# Nanobody replacements against ribosomal protein uL24

Target, bacterial large ribosomal subunit protein uL24: MGKLHIKKGDIVIVNAGESKGLEGKVLEVFPDKQRAVVEGVNMIKKHTKPNAAHPQGGIIEKEAPVHISNLNLKDPKTGKATRIGRKLNSDNNLVRFSKKSGEEIK

Starting nanobody, numbered sequentially: QVQLVESGGALVQPGGSLRLSCAASGFISSADAVRWYRQAPGKEREWVAGMNVRTGLTSYEDSVKGRFTISRDDARNTVYLQMNSLKPEDTAVYYCNVKRFSNYWGQGTQVTVSS

Here is the predicted structure of the unmutated complex.
Amino acid sequence: MGKLHIKKGDIVIVNAGESKGLEGKVLEVFPDKQRAVVEGVNMIKKHTKPNAAHPQGGIIEKEAPVHISNLNLKDPKTGKATRIGRKLNSDNNLVRFSKKSGEEIK
Amino acid sequence: QVQLVESGGALVQPGGSLRLSCAASGFISSADAVRWYRQAPGKEREWVAGMNVRTGLTSYEDSVKGRFTISRDDARNTVYLQMNSLKPEDTAVYYCNVKRFSNYWGQGTQVTVSS
Repeated sequence: MGKLHIKKGDIVIVNAGESKGLEGKVLEVFPDKQRAVVEGVNMIKKHTKPNAAHPQGGIIEKEAPVHISNLNLKDPKTGKATRIGRKLNSDNNLVRFSKKSGEEIK
Repeated sequence: QVQLVESGGALVQPGGSLRLSCAASGFISSADAVRWYRQAPGKEREWVAGMNVRTGLTSYEDSVKGRFTISRDDARNTVYLQMNSLKPEDTAVYYCNVKRFSNYWGQGTQVTVSS
């Protein structure tokens, strides 16, 4: 098992659990917990007391973190879940690429 | 609280098309996700297609990609599954799923693809 390869901004597909089959953009990653927050995935309600940001308080909907083992990166060319590799690009930088299509993943 | 009723299941020949509908009692536009699952005889229920309502992104199980299309009509509060190029292996009971913090399921509609 490799290190965390999912980055903020990646489009991922949920491969297991109650959110299986959903796609979303990675909003935040937590490498020490091996979790990520994905837009529209694993939504929860948070009861918020009145405060400066929410003067009336109320229920706020937000994404809860999902373990990265439940996420696959989406191949940018085929739109399917893919494994990733690393290679040097034309600028001699180490980049991620999709093993399915060979396309670079920024 | 969301109640779901699927319709549109039928017997069709291989290569045919069907459109399944899932009428919801609540607003689908406020859901987190809408999905279709199916269960063939003797098999576990499997995910087929999904839409992240918040992003509009759709996704499909590999065996149906390019043949099936999930969509929704917010005015009619309905989710659809357009199924083209149907194959015998698509035979199953199809279930609508709406995720709005909790998962809500319909009762299913039978699709049979046979000569």

All structures and effects below were computed, and none was confirmed by experiment.

## N to S at position 52, T to I at position 58

The starting nanobody was the first template, the design to beat. In CDR2, its N52 hydrogen-bonded to the backbone of target E23 and E39 and rested against G40, while T58 grazed E23.

The calculation strongly disfavored this mutant and found no reliable binding mode. Serine may have been too short to bridge both backbone sites.

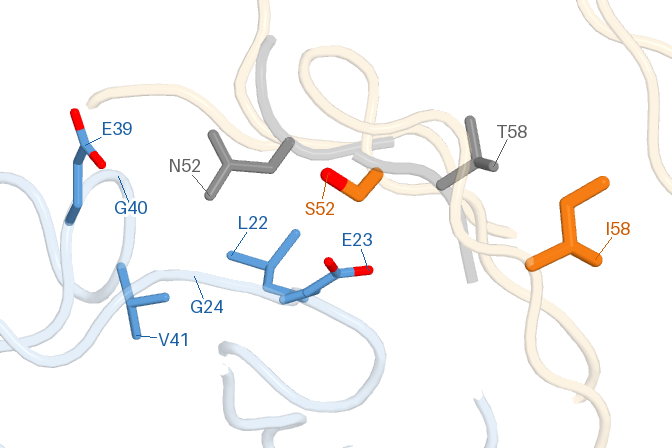
N to S at position 52 and T to I at position 58 near target E23, E39 and G40, with old side chains gray, new ones orange and target residues blue. Throughout, dashed lines are the polar contacts of just the one model drawn; the text follows the consensus of the predictions, so the two can differ.

## D to E at position 32, N to Q at position 52

Binder D32, in CDR1, lay against target M43, and N52 made the backbone bonds just described.

The mutant ranked worse, with an uncertain placement. Both replacements kept their chemistry but added a methylene, suggesting that length mattered at one site or both.

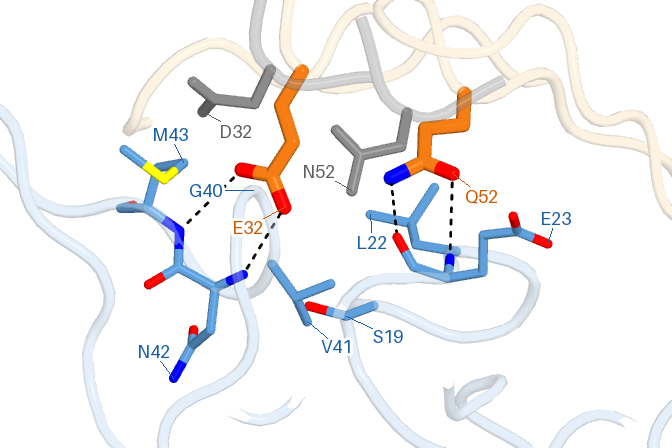
D to E at position 32 and N to Q at position 52 near target E23, G40 and M43.

## R to W at position 35, N to Y at position 103

Binder R35 hydrogen-bonded to the backbone of target E18 and K20 and contacted L22. In CDR3, N103 only brushed E18.

The pair was predicted to be beneficial and entered the template. W35 covered target S19 and L22 while retaining a bond to the K20 backbone, and Y103 settled against E18. Elsewhere, binder N52 reached L22, K99 bonded to the M43 backbone, and F101 left M43. The rings probably buried more of this target loop, though their contributions could not be separated.

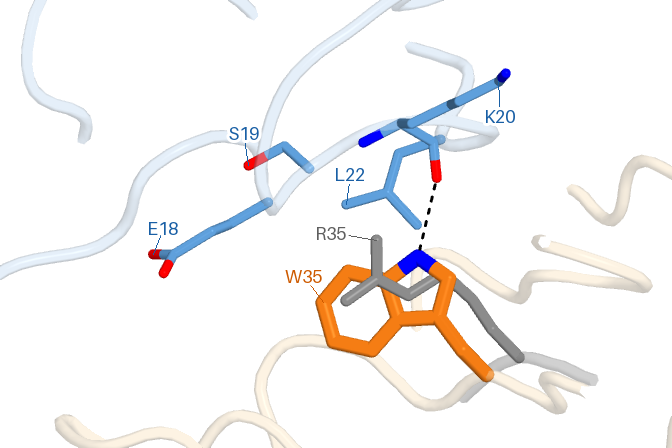
R to W at position 35 beside target E18, S19, K20 and L22.

## K to S at position 99, R to H at position 100

In CDR3, K99 hydrogen-bonded to the backbone of target M43, and R100 formed a salt bridge with target E61.

The predicted effect was strongly negative, and no dependable complex emerged. Shorter, largely uncharged side chains probably could not maintain these links.

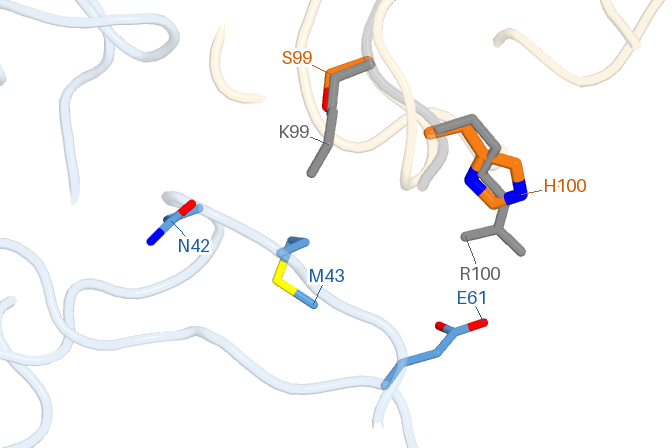
K to S at position 99 and R to H at position 100 near target N42, M43 and E61.

## R to L at position 100, F to L at position 101, Y to S at position 103

Binder R100 paired with target E61, F101 leaned on K45 and E61, and Y103 covered E18.

This was a poorer predicted binder. L100 had no lasting partner, L101 held only K45, and S103 scarcely reached E18. Binder K99 traded its M43 bond for an E18 salt bridge, and N52 left L22. Trimming CDR3 apparently sacrificed both charge pairing and covered surface.

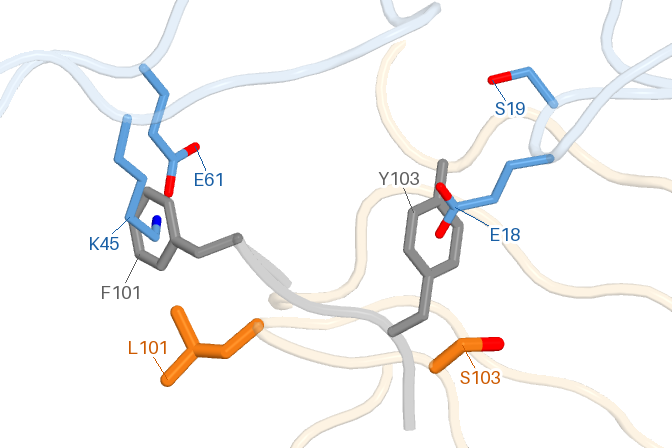
F to L at position 101 and Y to S at position 103 near target E18, K45 and E61.

## W to Y at position 35, R to I at position 54

Binder W35 contacted target S19 and L22 and bonded to the K20 backbone. R54 lay across G40 and M43 and formed a salt bridge with E61.

The mutant ranked far worse and could not be placed reliably. Tyrosine may not have reproduced the indole's fit, or branched isoleucine may have sat badly against G40.

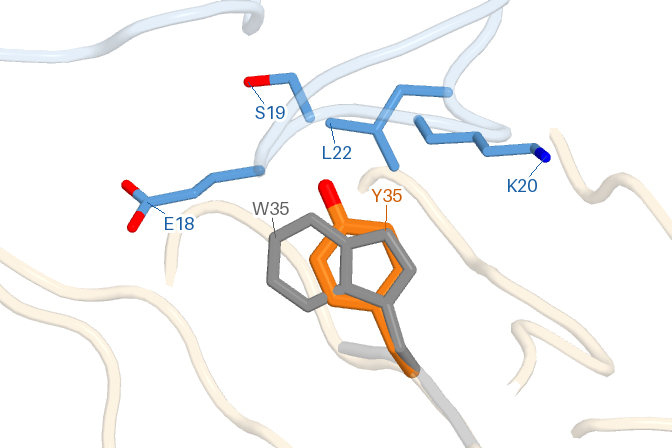
W to Y at position 35, overlaid on the template's pose, near target S19, K20 and L22.

## S to K at position 59, R to K at position 100

Binder S59 hydrogen-bonded to the backbone of target G21 and touched E23, while R100 paired with E61.

These replacements were predicted to be highly deleterious, leaving the binding mode unresolved. Lysine was perhaps too long for the close approach to G21, or a poor substitute for arginine's broad guanidinium group.

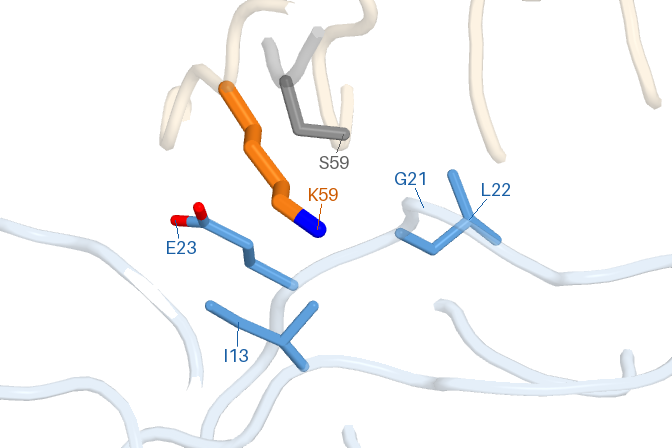
S to K at position 59 near target I13, G21 and E23.

## R to F at position 54, L to W at position 57

Binder R54 spanned target G40, M43 and E61, and L57 rested on E23.

The calculation heavily disfavored the pair and gave no trustworthy arrangement. Large hydrophobic rings may have crowded CDR2 against this acidic, glycine-rich surface.

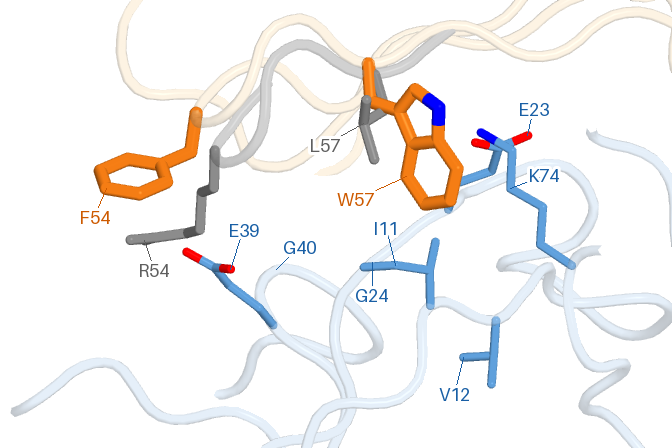
R to F at position 54 and L to W at position 57, overlaid on the template's pose, near target E23, G24 and G40.

## D to N at position 32, L to F at position 57

Binder D32 touched target M43 but sat near the like-charged E61. L57 contacted E23.

The predicted effect was negative. Yet N32 kept M43 and hydrogen-bonded to E61, and F57 touched both E23 and G24. These seemingly helpful contacts did not explain the result.

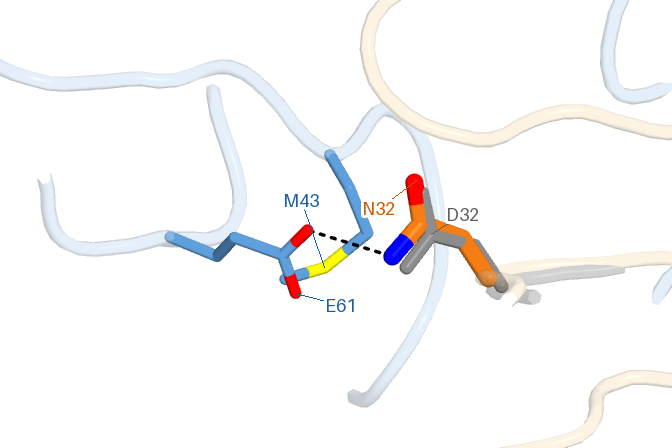
D to N at position 32 beside target M43 and E61.

## W to R at position 35, F to L at position 101

Binder W35 lay along target S19, K20 and L22, and F101 against K45 and E61.

The mutant was a much poorer predicted binder, without a credible docking geometry. Arginine had been workable at position 35 in the starting design, so losing both aromatic surfaces together may have been the problem.

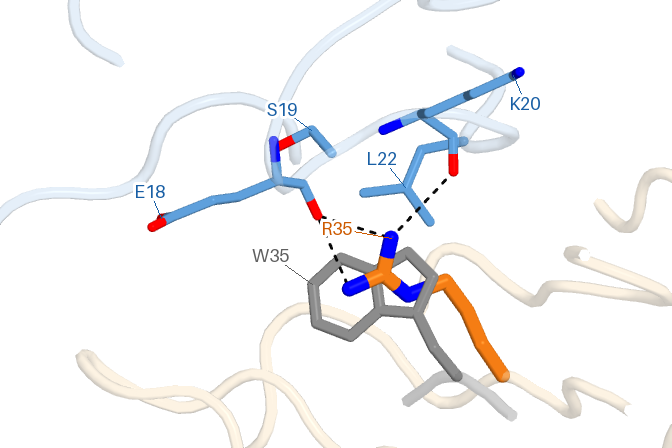
W to R at position 35 near target E18, S19, K20 and L22.

## D to N at position 32, L to F at position 57, S to Y at position 59

Binder D32 contacted target M43, L57 touched E23, and S59 bonded to the G21 backbone.

This combination ranked far worse, and its placement was doubtful. The first two replacements had already been tested together with a smaller loss, implicating tyrosine, which was probably too bulky beside G21.

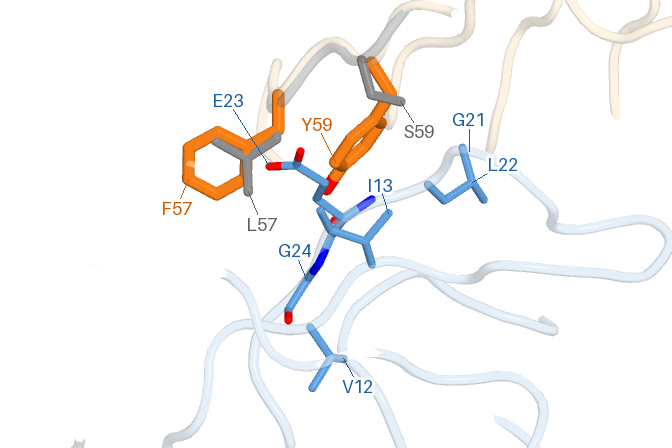
L to F at position 57 and S to Y at position 59, overlaid on the template's pose, near target G21, E23 and G24.

## R to H at position 54, S to N at position 59

Binder R54 contacted target G40 and M43 and paired with E61. S59 bonded to the G21 backbone and touched E23.

The calculation favored this mutant, which became the template. H54 retained G40 and M43 without the salt bridge, while N59 preserved the G21 bond and reached I13. Binder D62 also met target K80, and N52 slipped off L22. Compact polar side chains apparently suited this close approach to the backbone, though either replacement might have supplied the gain.

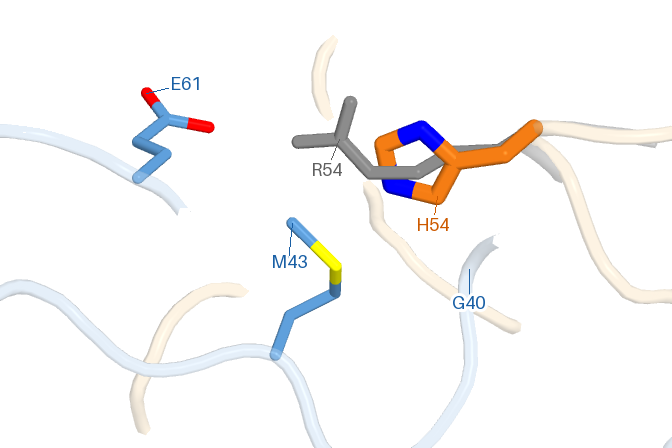
R to H at position 54 near target G40, M43 and E61.

## T to Y at position 55, L to F at position 57, F to I at position 101

Binder T55 bonded to the backbone of target E23 and touched E39. L57 rested on E23, and F101 on K45 and E61.

The predicted effect was sharply negative, with no convincing complex. Tyrosine probably could not place its hydroxyl where threonine's had been, although the other replacements may have contributed.

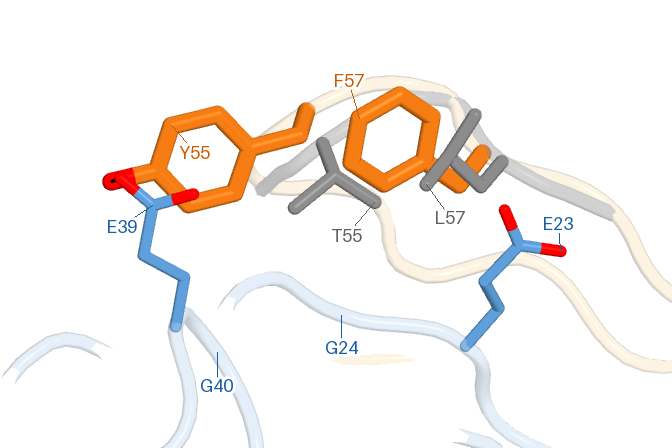
T to Y at position 55 and L to F at position 57 near target E23, G24 and E39.

## A to S at position 33, N to L at position 52, F to Y at position 101

Binder A33 touched target L22, N52 bridged the E23 and E39 backbone, and F101 contacted K45 and E61.

The set was predicted to be severely deleterious, and its orientation remained uncertain. Leucine's inability to hydrogen-bond through its side chain was a plausible cause.

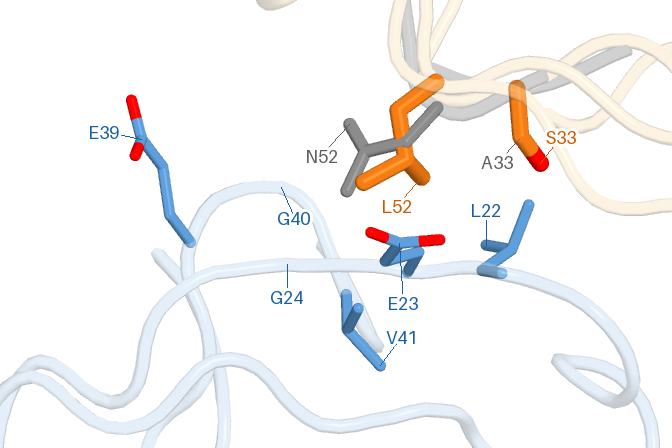
A to S at position 33 and N to L at position 52, overlaid on the template's pose, near target L22, E23 and E39.

## D to T at position 32, L to F at position 57, R to P at position 100

Binder D32 lay against target M43, L57 against E23, and R100 paired with E61.

The mutant ranked much worse and lacked a reliable fit. Proline removed a charge and may have distorted CDR3, while phenylalanine at position 57 again accompanied a loss.

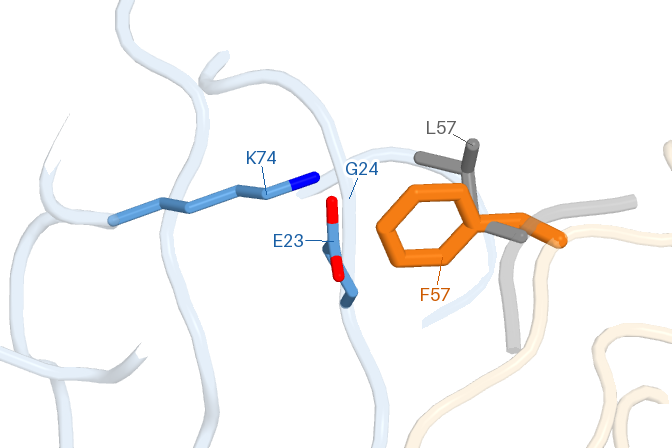
L to F at position 57, overlaid on the template's pose, near target E23, G24 and K74.

## L to S at position 57, F to R at position 101

Binder L57 contacted target E23, and F101 leaned on K45 and E61.

The pair was predicted to be neutral and was not carried forward. S57 still touched E23, R101 only skimmed E61, and binder R100 lost its salt bridge. Unless opposing effects cancelled, neither the old side chains nor that bridge was indispensable.

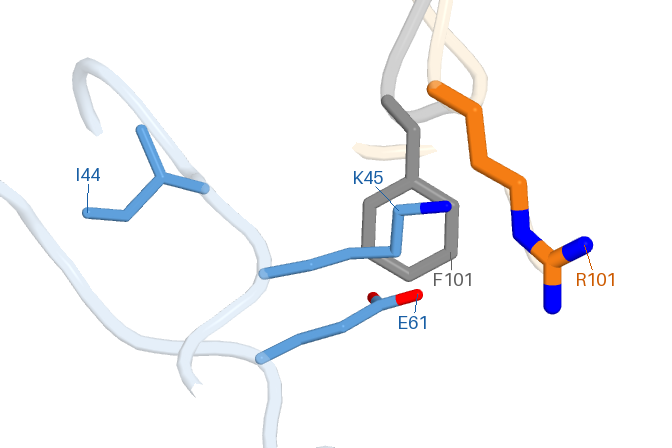
F to R at position 101 near target I44, K45 and E61.

## S to R at position 30, L to K at position 57, T to I at position 58

Binder S30, in CDR1, had no persistent target contact. L57 rested on target E23, which T58 grazed.

This mutant was a better predicted binder, and its replacements were kept. K57 lay against E23, while R30 and I58 made no stable contacts. Binder N59 gained a hydrogen bond to E23, framework W47 bonded to the K20 backbone, and N52 regained L22. The target's I13 and K80 contacts disappeared. Positive charge near E23 or a slight repositioning of CDR2 may have helped, but no replacement was tested alone.

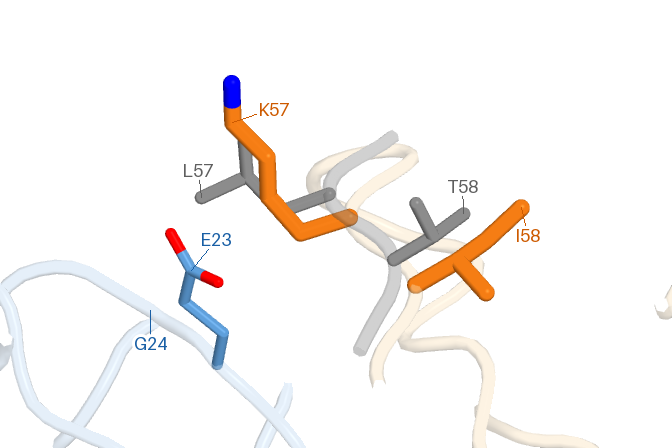
L to K at position 57 and T to I at position 58 near target E23 and G24.

## What the predictions favor against uL24

The last template was the best overall: QVQLVESGGALVQPGGSLRLSCAASGFISRADAVWWYRQAPGKEREWVAGMNVHTGKINYEDSVKGRFTISRDDARNTVYLQMNSLKPEDTAVYYCNVKRFSYYWGQGTQVTVSS

It ranked far better than the start, with moderate confidence in its modelled interface. It carried R30, W35, H54, K57, I58, N59 and Y103.

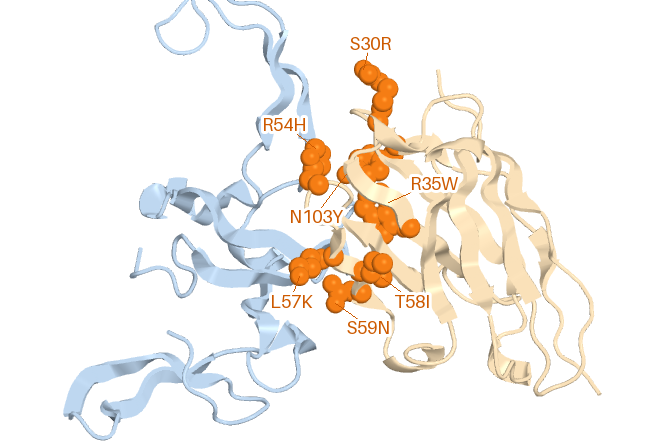
The final complex, with the target pale blue, the binder pale orange and side chains that differ from the start as orange spheres.

The predictions favored compact polar side chains that bond to the target's exposed backbone: binder N52 and T55 at E23 and E39, and N59 at G21. Every mutant that changed N52 ranked worse. Nearby, binder H54 suited target G40 and M43, and K57 suited acidic E23.

Aromatic surface was favored along target E18 to L22, supplied by binder W35, W47 and Y103. In CDR3, K99 held the target's M43 backbone, R100 paired with E61, and F101 covered I44 and K45, although those last two roles appeared negotiable.

Because replacements came in groups, individual preferences remained inferences. The calculations argued against large rings at binder positions 54, 55, 57 and 59, against lysine at position 59, and against shortening several CDR3 side chains at once.